# Editing a minibinder against a bacterial Rieske domain-containing protein

The target is a Rieske domain-containing protein from bacteria.

Target sequence: MAFVRVARGDDIPAGRGRLVEAGAHTLAVFNGGDGRFYAVSALCPHEDGPLADGWIEGDAVVCPWHGFDFDLATGQCRVADELSIGVFPTRVVNGIVEVDVSDQPQRC

Starting binder sequence: GSYDLRGPEPMKKLSKEKQEKIKNRLKRHYAREFNHITLTAKSEKEAERIVKKLAKENKEVLARLFPKKGGLLEILIFIKKQ

Predicted complex (target, then binder):
């Protein structure tokens, strides 16, 4: 378990994401608008679309290039069954978003 | 202005139902800041020419290509409101 501080929660607008560095990983961190934050792969597997520039719809993140959506809990693409993204555990401590960057991303 | 043109390869593997789901998602997301139109193009080169011309007359243009019968392409185009 290796939580790394990546951003102030107040710096990420609700429903939007921010590209962050967490150890050796480049990730996208989203503000869910519900007090929770979500850390996922920075690149959409489909054509390396920049997920941090995407948006949240319900419980999924949408890539801005082609509109593919990925479940925030599992990373599974909802329109192309063969695609998935990494999902990393997060927490908020004193207004700072932290991401667990263990060597093997968690999938829920 | 600027433009961002994508497709159609990612859409070719998807069913028509999934393609329509994506179109509606994009229309819903961009509705506040963009107007949208749909055009048909014979090729990716023609689609790019159309989108480039629109971008010269507008601040920002987003375009997404979808396959259409007969080897044609559908262009879903979002044009930034004034």
């Amino acid at each position: 378990m290796a939580f790394v501080r990546v951003a102030r929660g107040d710096d990420i607008p609700a429903g939007r994401g921010r590209l962050v560095e967490a150890g050796a990983h480049t990730l996208a961190v989203f503000n869910g608008g519900d007090g929770r934050f979500y850390a996922v792969s920075a690149l959409c597997p489909h054509e390396d679309g920049p997920l941090a520039d995407g948006w949240i719809e319900g419980d999924a993140v949408v890539c801005p290039w082609h509109g593919f959506d990925f479940d925030l809990a599992t990373g599974q693409c909802r329109v192309a069954d063969e695609l998935s993204i990494g999902v990393f555990p997060t927490r908020v401590v004193n207004g700072i978003v932290e991401v667990d960057v263990s060597d093997q991303p968690q999938r829920c | 202005g600027s433009y961002d043109l994508r497709g159609p390869e990612p859409m070719k593997k998807l069913s028509k139902e999934k393609q329509e789901k994506i179109k509606n998602r994009l229309k819903r997301h961009y509705a506040r800041e963009f107007n949208h139109i749909t055009l048909t193009a014979k090729s990716e080169k023609e689609a790019e020419r159309i989108v480039k011309k629109l971008a010269k007359e507008n601040k920002e243009v987003l375009a997404r290509l979808f396959p259409k019968k007969g080897g044609l392409l559908e262009i879903l185009i979002f044009i930034k409101k004034q």

All structures and binding outcomes described here come from computation, not from measurement.

## Arginine in place of His29

His29, in the binder's first helix, rests against the target's Trp55. What happens with arginine in its place?

Prediction: Computed binding goes down, and the starting design remains the incumbent. The edited binder cannot be placed on the target with confidence, so its contacts are unknown. A compact ring may suit Trp55 better than a long, flexible, charged chain.

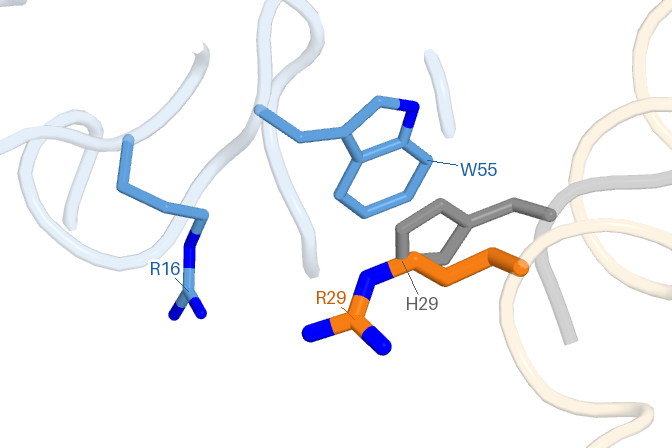
Arginine in place of His29 near target Arg16 and Trp55, with the old side chain gray, the new one orange and target residues blue. Each close-up shows one of several predicted models, with close polar atoms joined by dashes; only those that persist from model to model count as bonds in the text.

## Glutamate in place of Arg25

Arg25, in the same helix, forms salt bridges with target Glu57 and Asp69, touches Val62 and Gly67, and hydrogen-bonds to the Gly67 backbone. How does glutamate fare here?

Prediction: Predicted binding is far weaker, so Arg25 stays. No reliable binding arrangement emerges, but the likely cause is that a negative side chain forfeits both salt bridges and is repelled by the two target carboxylates.

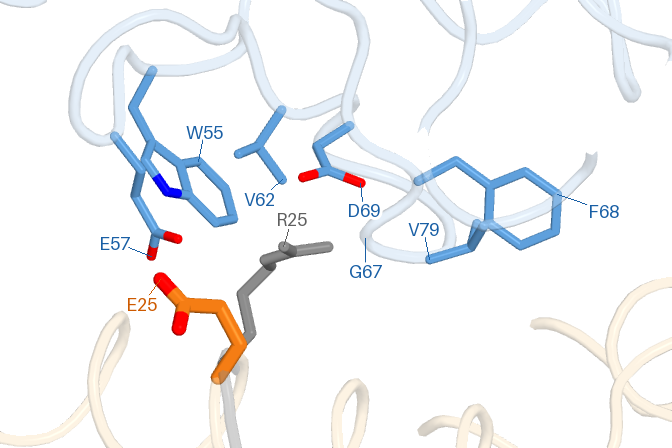
Glutamate in place of Arg25, laid onto the earlier design's pose, with target Glu57, Val62, Gly67 and Asp69.

## Phenylalanine in place of Leu26

Leu26, also in the binder's first helix, only grazes target Trp55 and Gly67. What does phenylalanine do?

Prediction: There is a large predicted gain, and this design becomes the incumbent. Phe26 lies against target Trp55, His66 and Gly67, probably filling space that leucine leaves open beside the target's rings. The gain comes even though binder Met11 loses contact with target Phe68, and binder Arg25 no longer nestles against target Gly67.

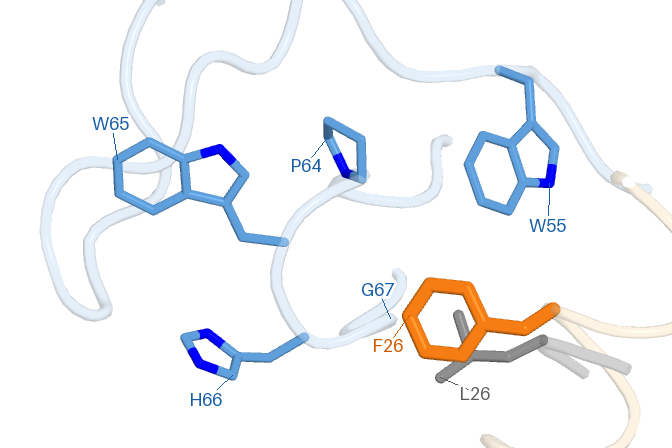
Phenylalanine in place of Leu26, with target Trp55, His66 and Gly67.

## Tyrosine in place of Met11

Met11 sits in a binder loop and now touches only His66 on the target. How does a design with tyrosine compare?

Prediction: It comes out ahead in the prediction, and Tyr11 is carried forward. Tyrosine keeps the His66 contact and adds a hydrogen bond to that residue's backbone. The bond, together with a ring of suitable size, plausibly anchors the loop.

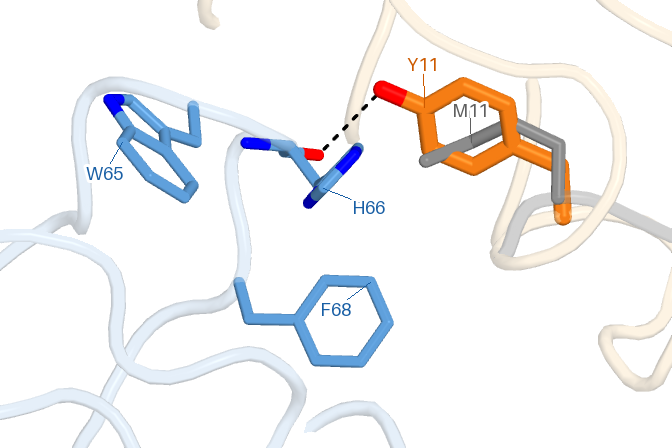
Tyrosine in place of Met11, with target Trp65, His66 and Phe68.

## Leucine in place of Lys12

Lys12, in the same loop, has no lasting contact with the target. What follows when it becomes leucine?

Prediction: Computed binding drops sharply, and the incumbent keeps lysine. Leu12 reaches target Phe68, but binder Pro10 loses its contacts with target His46, His66 and Phe68. Binder Glu9 now touches and hydrogen-bonds to target His46, while coming close to the like charge of target Glu47. The new hydrophobic side chain seems to draw the loop into a less favorable arrangement.

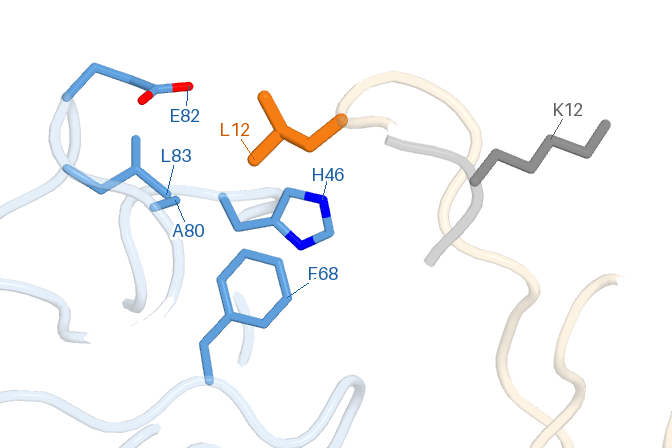
Leucine in place of Lys12, with the old binder laid onto the new pose, near target His46, Phe68 and Leu83.

## Serine in place of Phe26

The incumbent's Phe26 contacts target Trp55, His66 and Gly67. What is the effect of serine at this helix position?

Prediction: The predicted loss is large, so Phe26 is retained. Serine makes no consistent contact with the target, presumably because it is too short and polar to cover the surface that the ring covers.

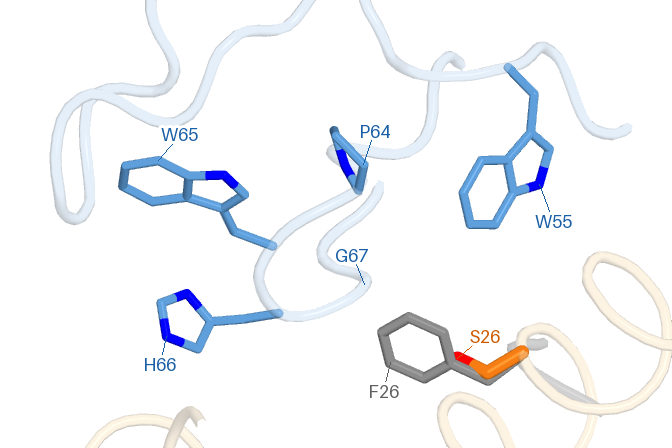
Serine in place of Phe26, with target Trp55, His66 and Gly67.

## Lysine in place of Arg64

Arg64, on the binder's third strand, hydrogen-bonds to the backbone of target Pro64 and Trp65. How does lysine compare?

Prediction: Predicted binding is weaker, and arginine stays. Lysine keeps the positive charge and bonds to the backbone of the same residues, so the contacts do not explain the loss.

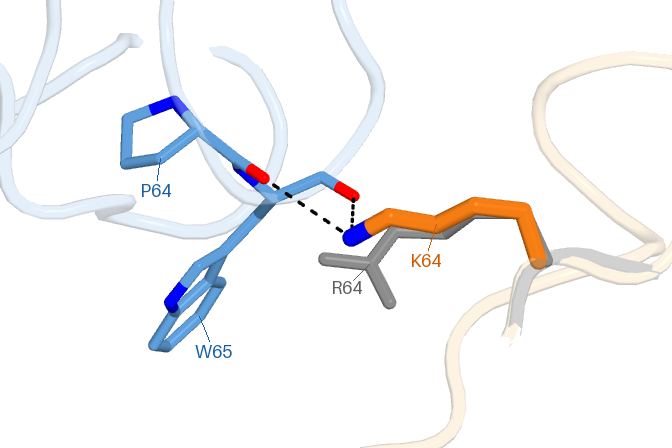
Lysine in place of binder Arg64, with target Pro64 and Trp65.

## Tryptophan in place of Tyr11

The binder's Tyr11 touches target His66 and hydrogen-bonds to its backbone. What happens with tryptophan in this loop position?

Prediction: The design falls behind in the prediction and is set aside. Tryptophan retains both interactions, which leaves the cause unclear. Its bulkier double ring may fit less comfortably.

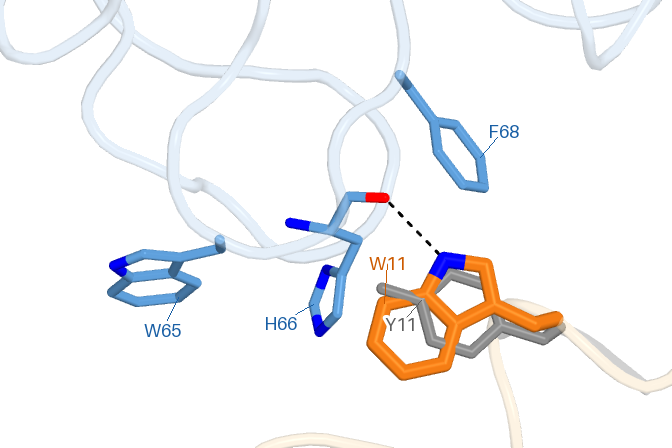
Tryptophan in place of Tyr11, with target Trp65, His66 and Phe68.

## Valine in place of Arg6

Arg6, on the binder's first strand, lies along target Trp65 and His66. What does valine change?

Prediction: Computed binding goes down steeply, and Arg6 remains. Valine still touches His66 but loses Trp65. Arginine's long chain and flat guanidinium group can cover an aromatic ring, which a short, branched side chain probably cannot reach from here.

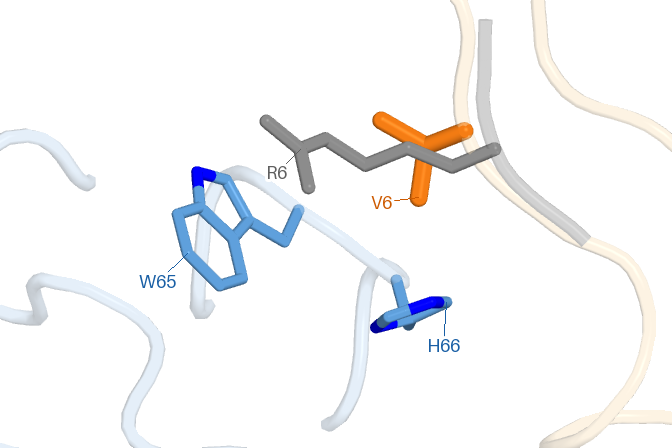
Valine in place of Arg6, with target Trp65 and His66.

## Histidine in place of Arg64

The binder's Arg64 reaches from its strand to bond with the backbone of target Pro64 and Trp65. How does histidine fare?

Prediction: The result is a predicted loss, leaving the incumbent unchanged. Histidine only brushes those residues and hydrogen-bonds to neither, perhaps because it is too short.

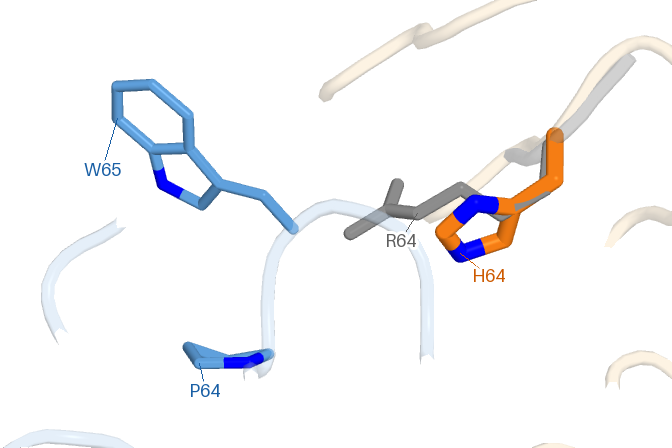
Histidine in place of binder Arg64, with target Pro64 and Trp65.

## Tryptophan in place of Arg64

With binder Arg64 still hydrogen-bonded to target Pro64 and Trp65, what does an edit to tryptophan bring?

Prediction: Predicted binding is about the same, and the incumbent keeps arginine. Tryptophan bonds only to the Trp65 backbone. Since lysine and histidine both fall behind, a large side chain with a flat hydrogen-bond donor may matter more here than positive charge.

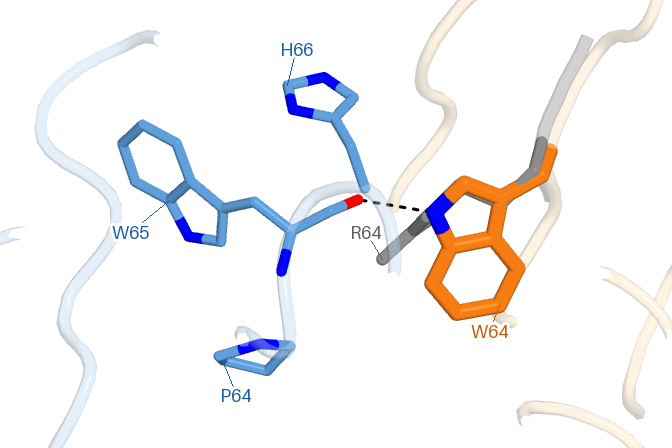
Tryptophan in place of binder Arg64, with target Pro64, Trp65 and His66.

## Leucine in place of Ile22

Ile22, in the binder's first helix, sits against target Gly67 and Phe68. How does its isomer leucine compare?

Prediction: Computed binding goes down, so isoleucine stays. Leucine keeps Phe68 but trades Gly67 for target Val79. Binder Leu14 also gains contact with Val79, and binder Arg25 settles against target Glu57 and Gly67. These additions do not rescue the design, which suggests that isoleucine's branching better matches this surface.

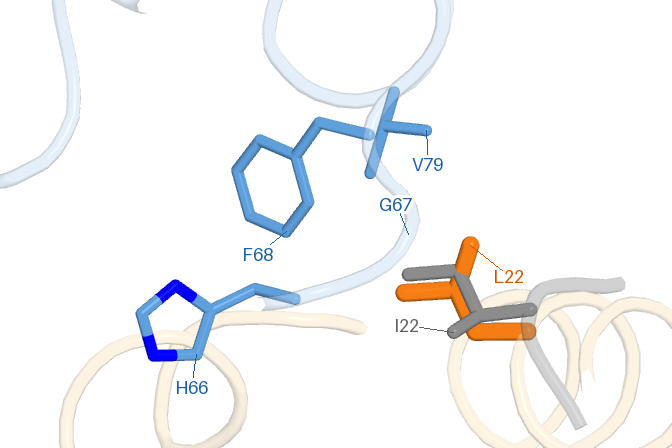
Leucine in place of Ile22, with target Gly67, Phe68 and Val79.

## Valine in place of Phe26

The ring of binder Phe26 spans target Trp55, His66 and Gly67. What happens with valine, another hydrophobic residue?

Prediction: This design comes out far behind in the prediction and is dropped. Valine touches only His66. In the binder's loop, Pro10 loses target His66 and Phe68, and Tyr11 loses its hydrogen bond while gaining target His46. Binder Arg25 adds close contact with target Glu57 and Gly67. Taken with leucine and serine, the result suggests that position 26 needs a large ring as well as hydrophobicity.

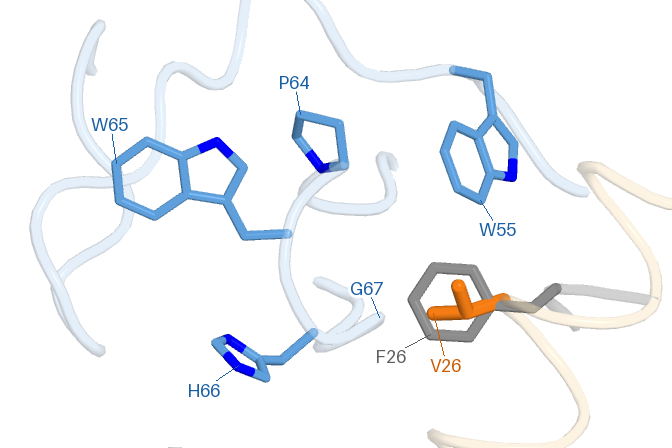
Valine in place of Phe26, with target Trp55, His66 and Gly67.

## Alanine in place of Pro10

Pro10, in the binder's loop, contacts target His46, His66 and Phe68. What is the effect of alanine?

Prediction: Predicted binding is stronger, making this design the incumbent. Alanine touches only His66, so its own contacts do not account for the gain. Removing proline's backbone constraint may let the loop settle more favorably.

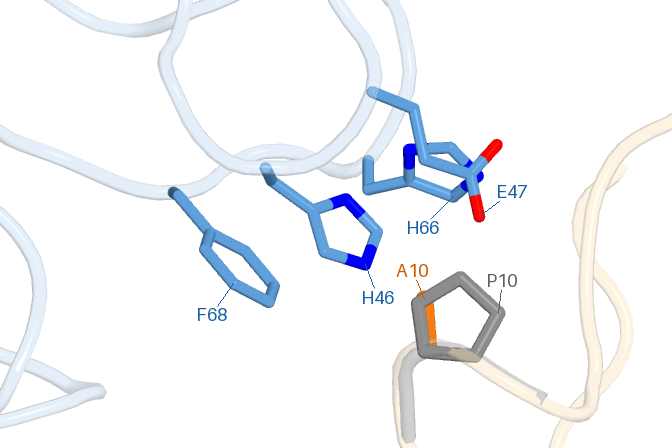
Alanine in place of Pro10, with target His46, Glu47, His66 and Phe68.

## Leucine in place of Ile79

Ile79, on the binder's fourth strand, makes no persistent contact with the target. What does leucine do here?

Prediction: Computed binding is essentially unchanged, and the edit is not kept. Leucine does not engage the target either, as seems reasonable for a similar side chain away from the interface.

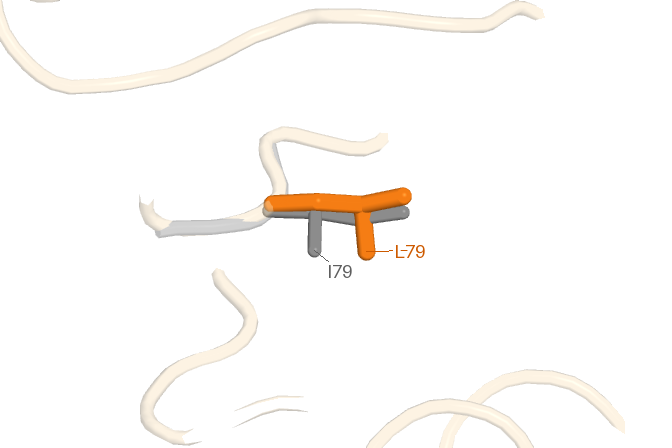
Leucine in place of binder Ile79, with no target residue near enough to draw.

## Leucine in place of Arg28

Arg28, in the binder's first helix, forms a salt bridge with target Glu57. How does a design with leucine fare?

Prediction: There is a predicted loss, and Arg28 stays. Leucine finds no stable partner on the target, although binder Arg25 gains close contact with target Glu57 and Gly67. The missing charge pair is the likely cost.

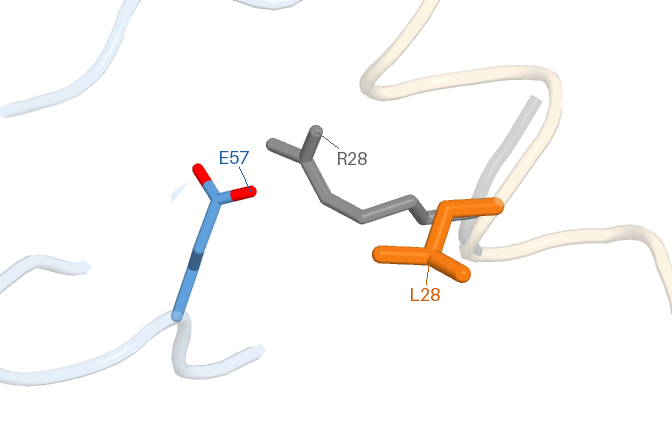
Leucine in place of Arg28, with target Glu57.

## Threonine in place of Tyr11

In the incumbent's loop, Tyr11 touches both His66 and Phe68 of the target and hydrogen-bonds to the His66 backbone. What happens with threonine, which also carries a hydroxyl?

Prediction: Predicted binding is much weaker, so tyrosine remains. Threonine merely skims both residues, the hydrogen bond disappears, and binder Arg6 loses contact with target His66. A hydroxyl apparently does little here without the reach and surface of the ring.

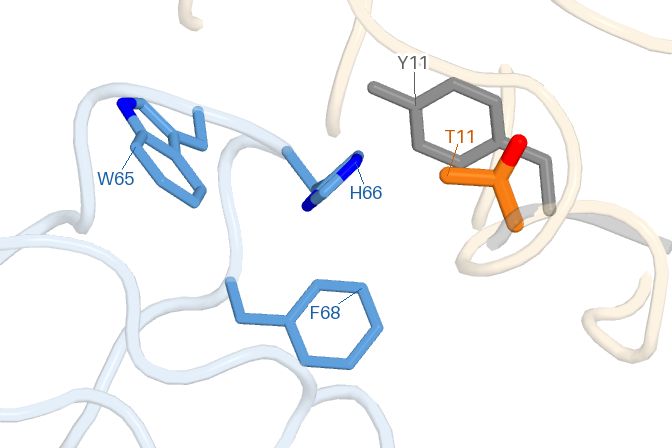
Threonine in place of Tyr11, with target Trp65, His66 and Phe68.

## The final design and what this target wants

The best design overall carries alanine in place of Pro10, tyrosine in place of Met11 and phenylalanine in place of Leu26. Its predicted binding is far stronger than that of the starting design, and its interface is modelled with confidence.

Final binder sequence: GSYDLRGPEAYKKLSKEKQEKIKNRFKRHYAREFNHITLTAKSEKEAERIVKKLAKENKEVLARLFPKKGGLLEILIFIKKQ

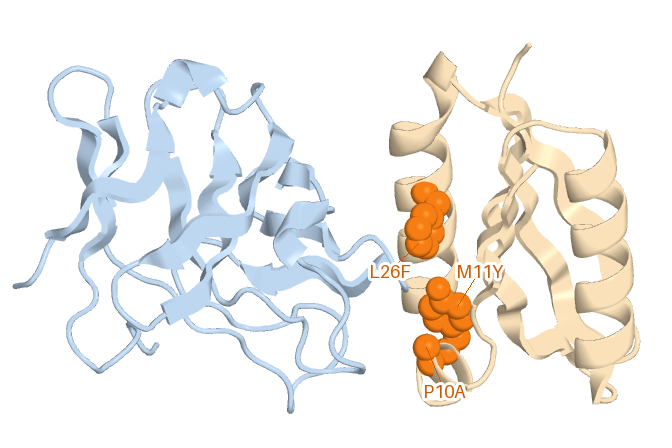
The whole final complex, with the target pale blue, the binder pale orange and the side chains that differ from the start as orange spheres.

The predictions favor a binder that covers the target's Trp55 and its stretch from Pro64 to Phe68 with well-fitted side chains. Binder position 26 does best with phenylalanine, and position 11 with tyrosine, which combines ring contact with a hydrogen bond to the target backbone. Alanine is preferred to proline at position 10. The binder's long Arg6, branched Ile22 and compact His29 suit target Trp65, Phe68 and Trp55, respectively. Binder Leu14 and Lys18 also meet target Phe68 and Val79, respectively, but no edit tests them.

The predictions also favor positive charge at binder positions 25 and 28, opposite the acidic patch formed by target Glu57 and Asp69. At binder position 64, arginine and tryptophan serve about equally as partners for the target backbone.

The largest predicted losses mark what to avoid in the binder: negative charge at position 25, small side chains at 6, 11 or 26, and leucine in place of Lys12. Even conservative edits at 11, 22 and 64 lower computed binding, and extra contacts alone do not guarantee a predicted gain.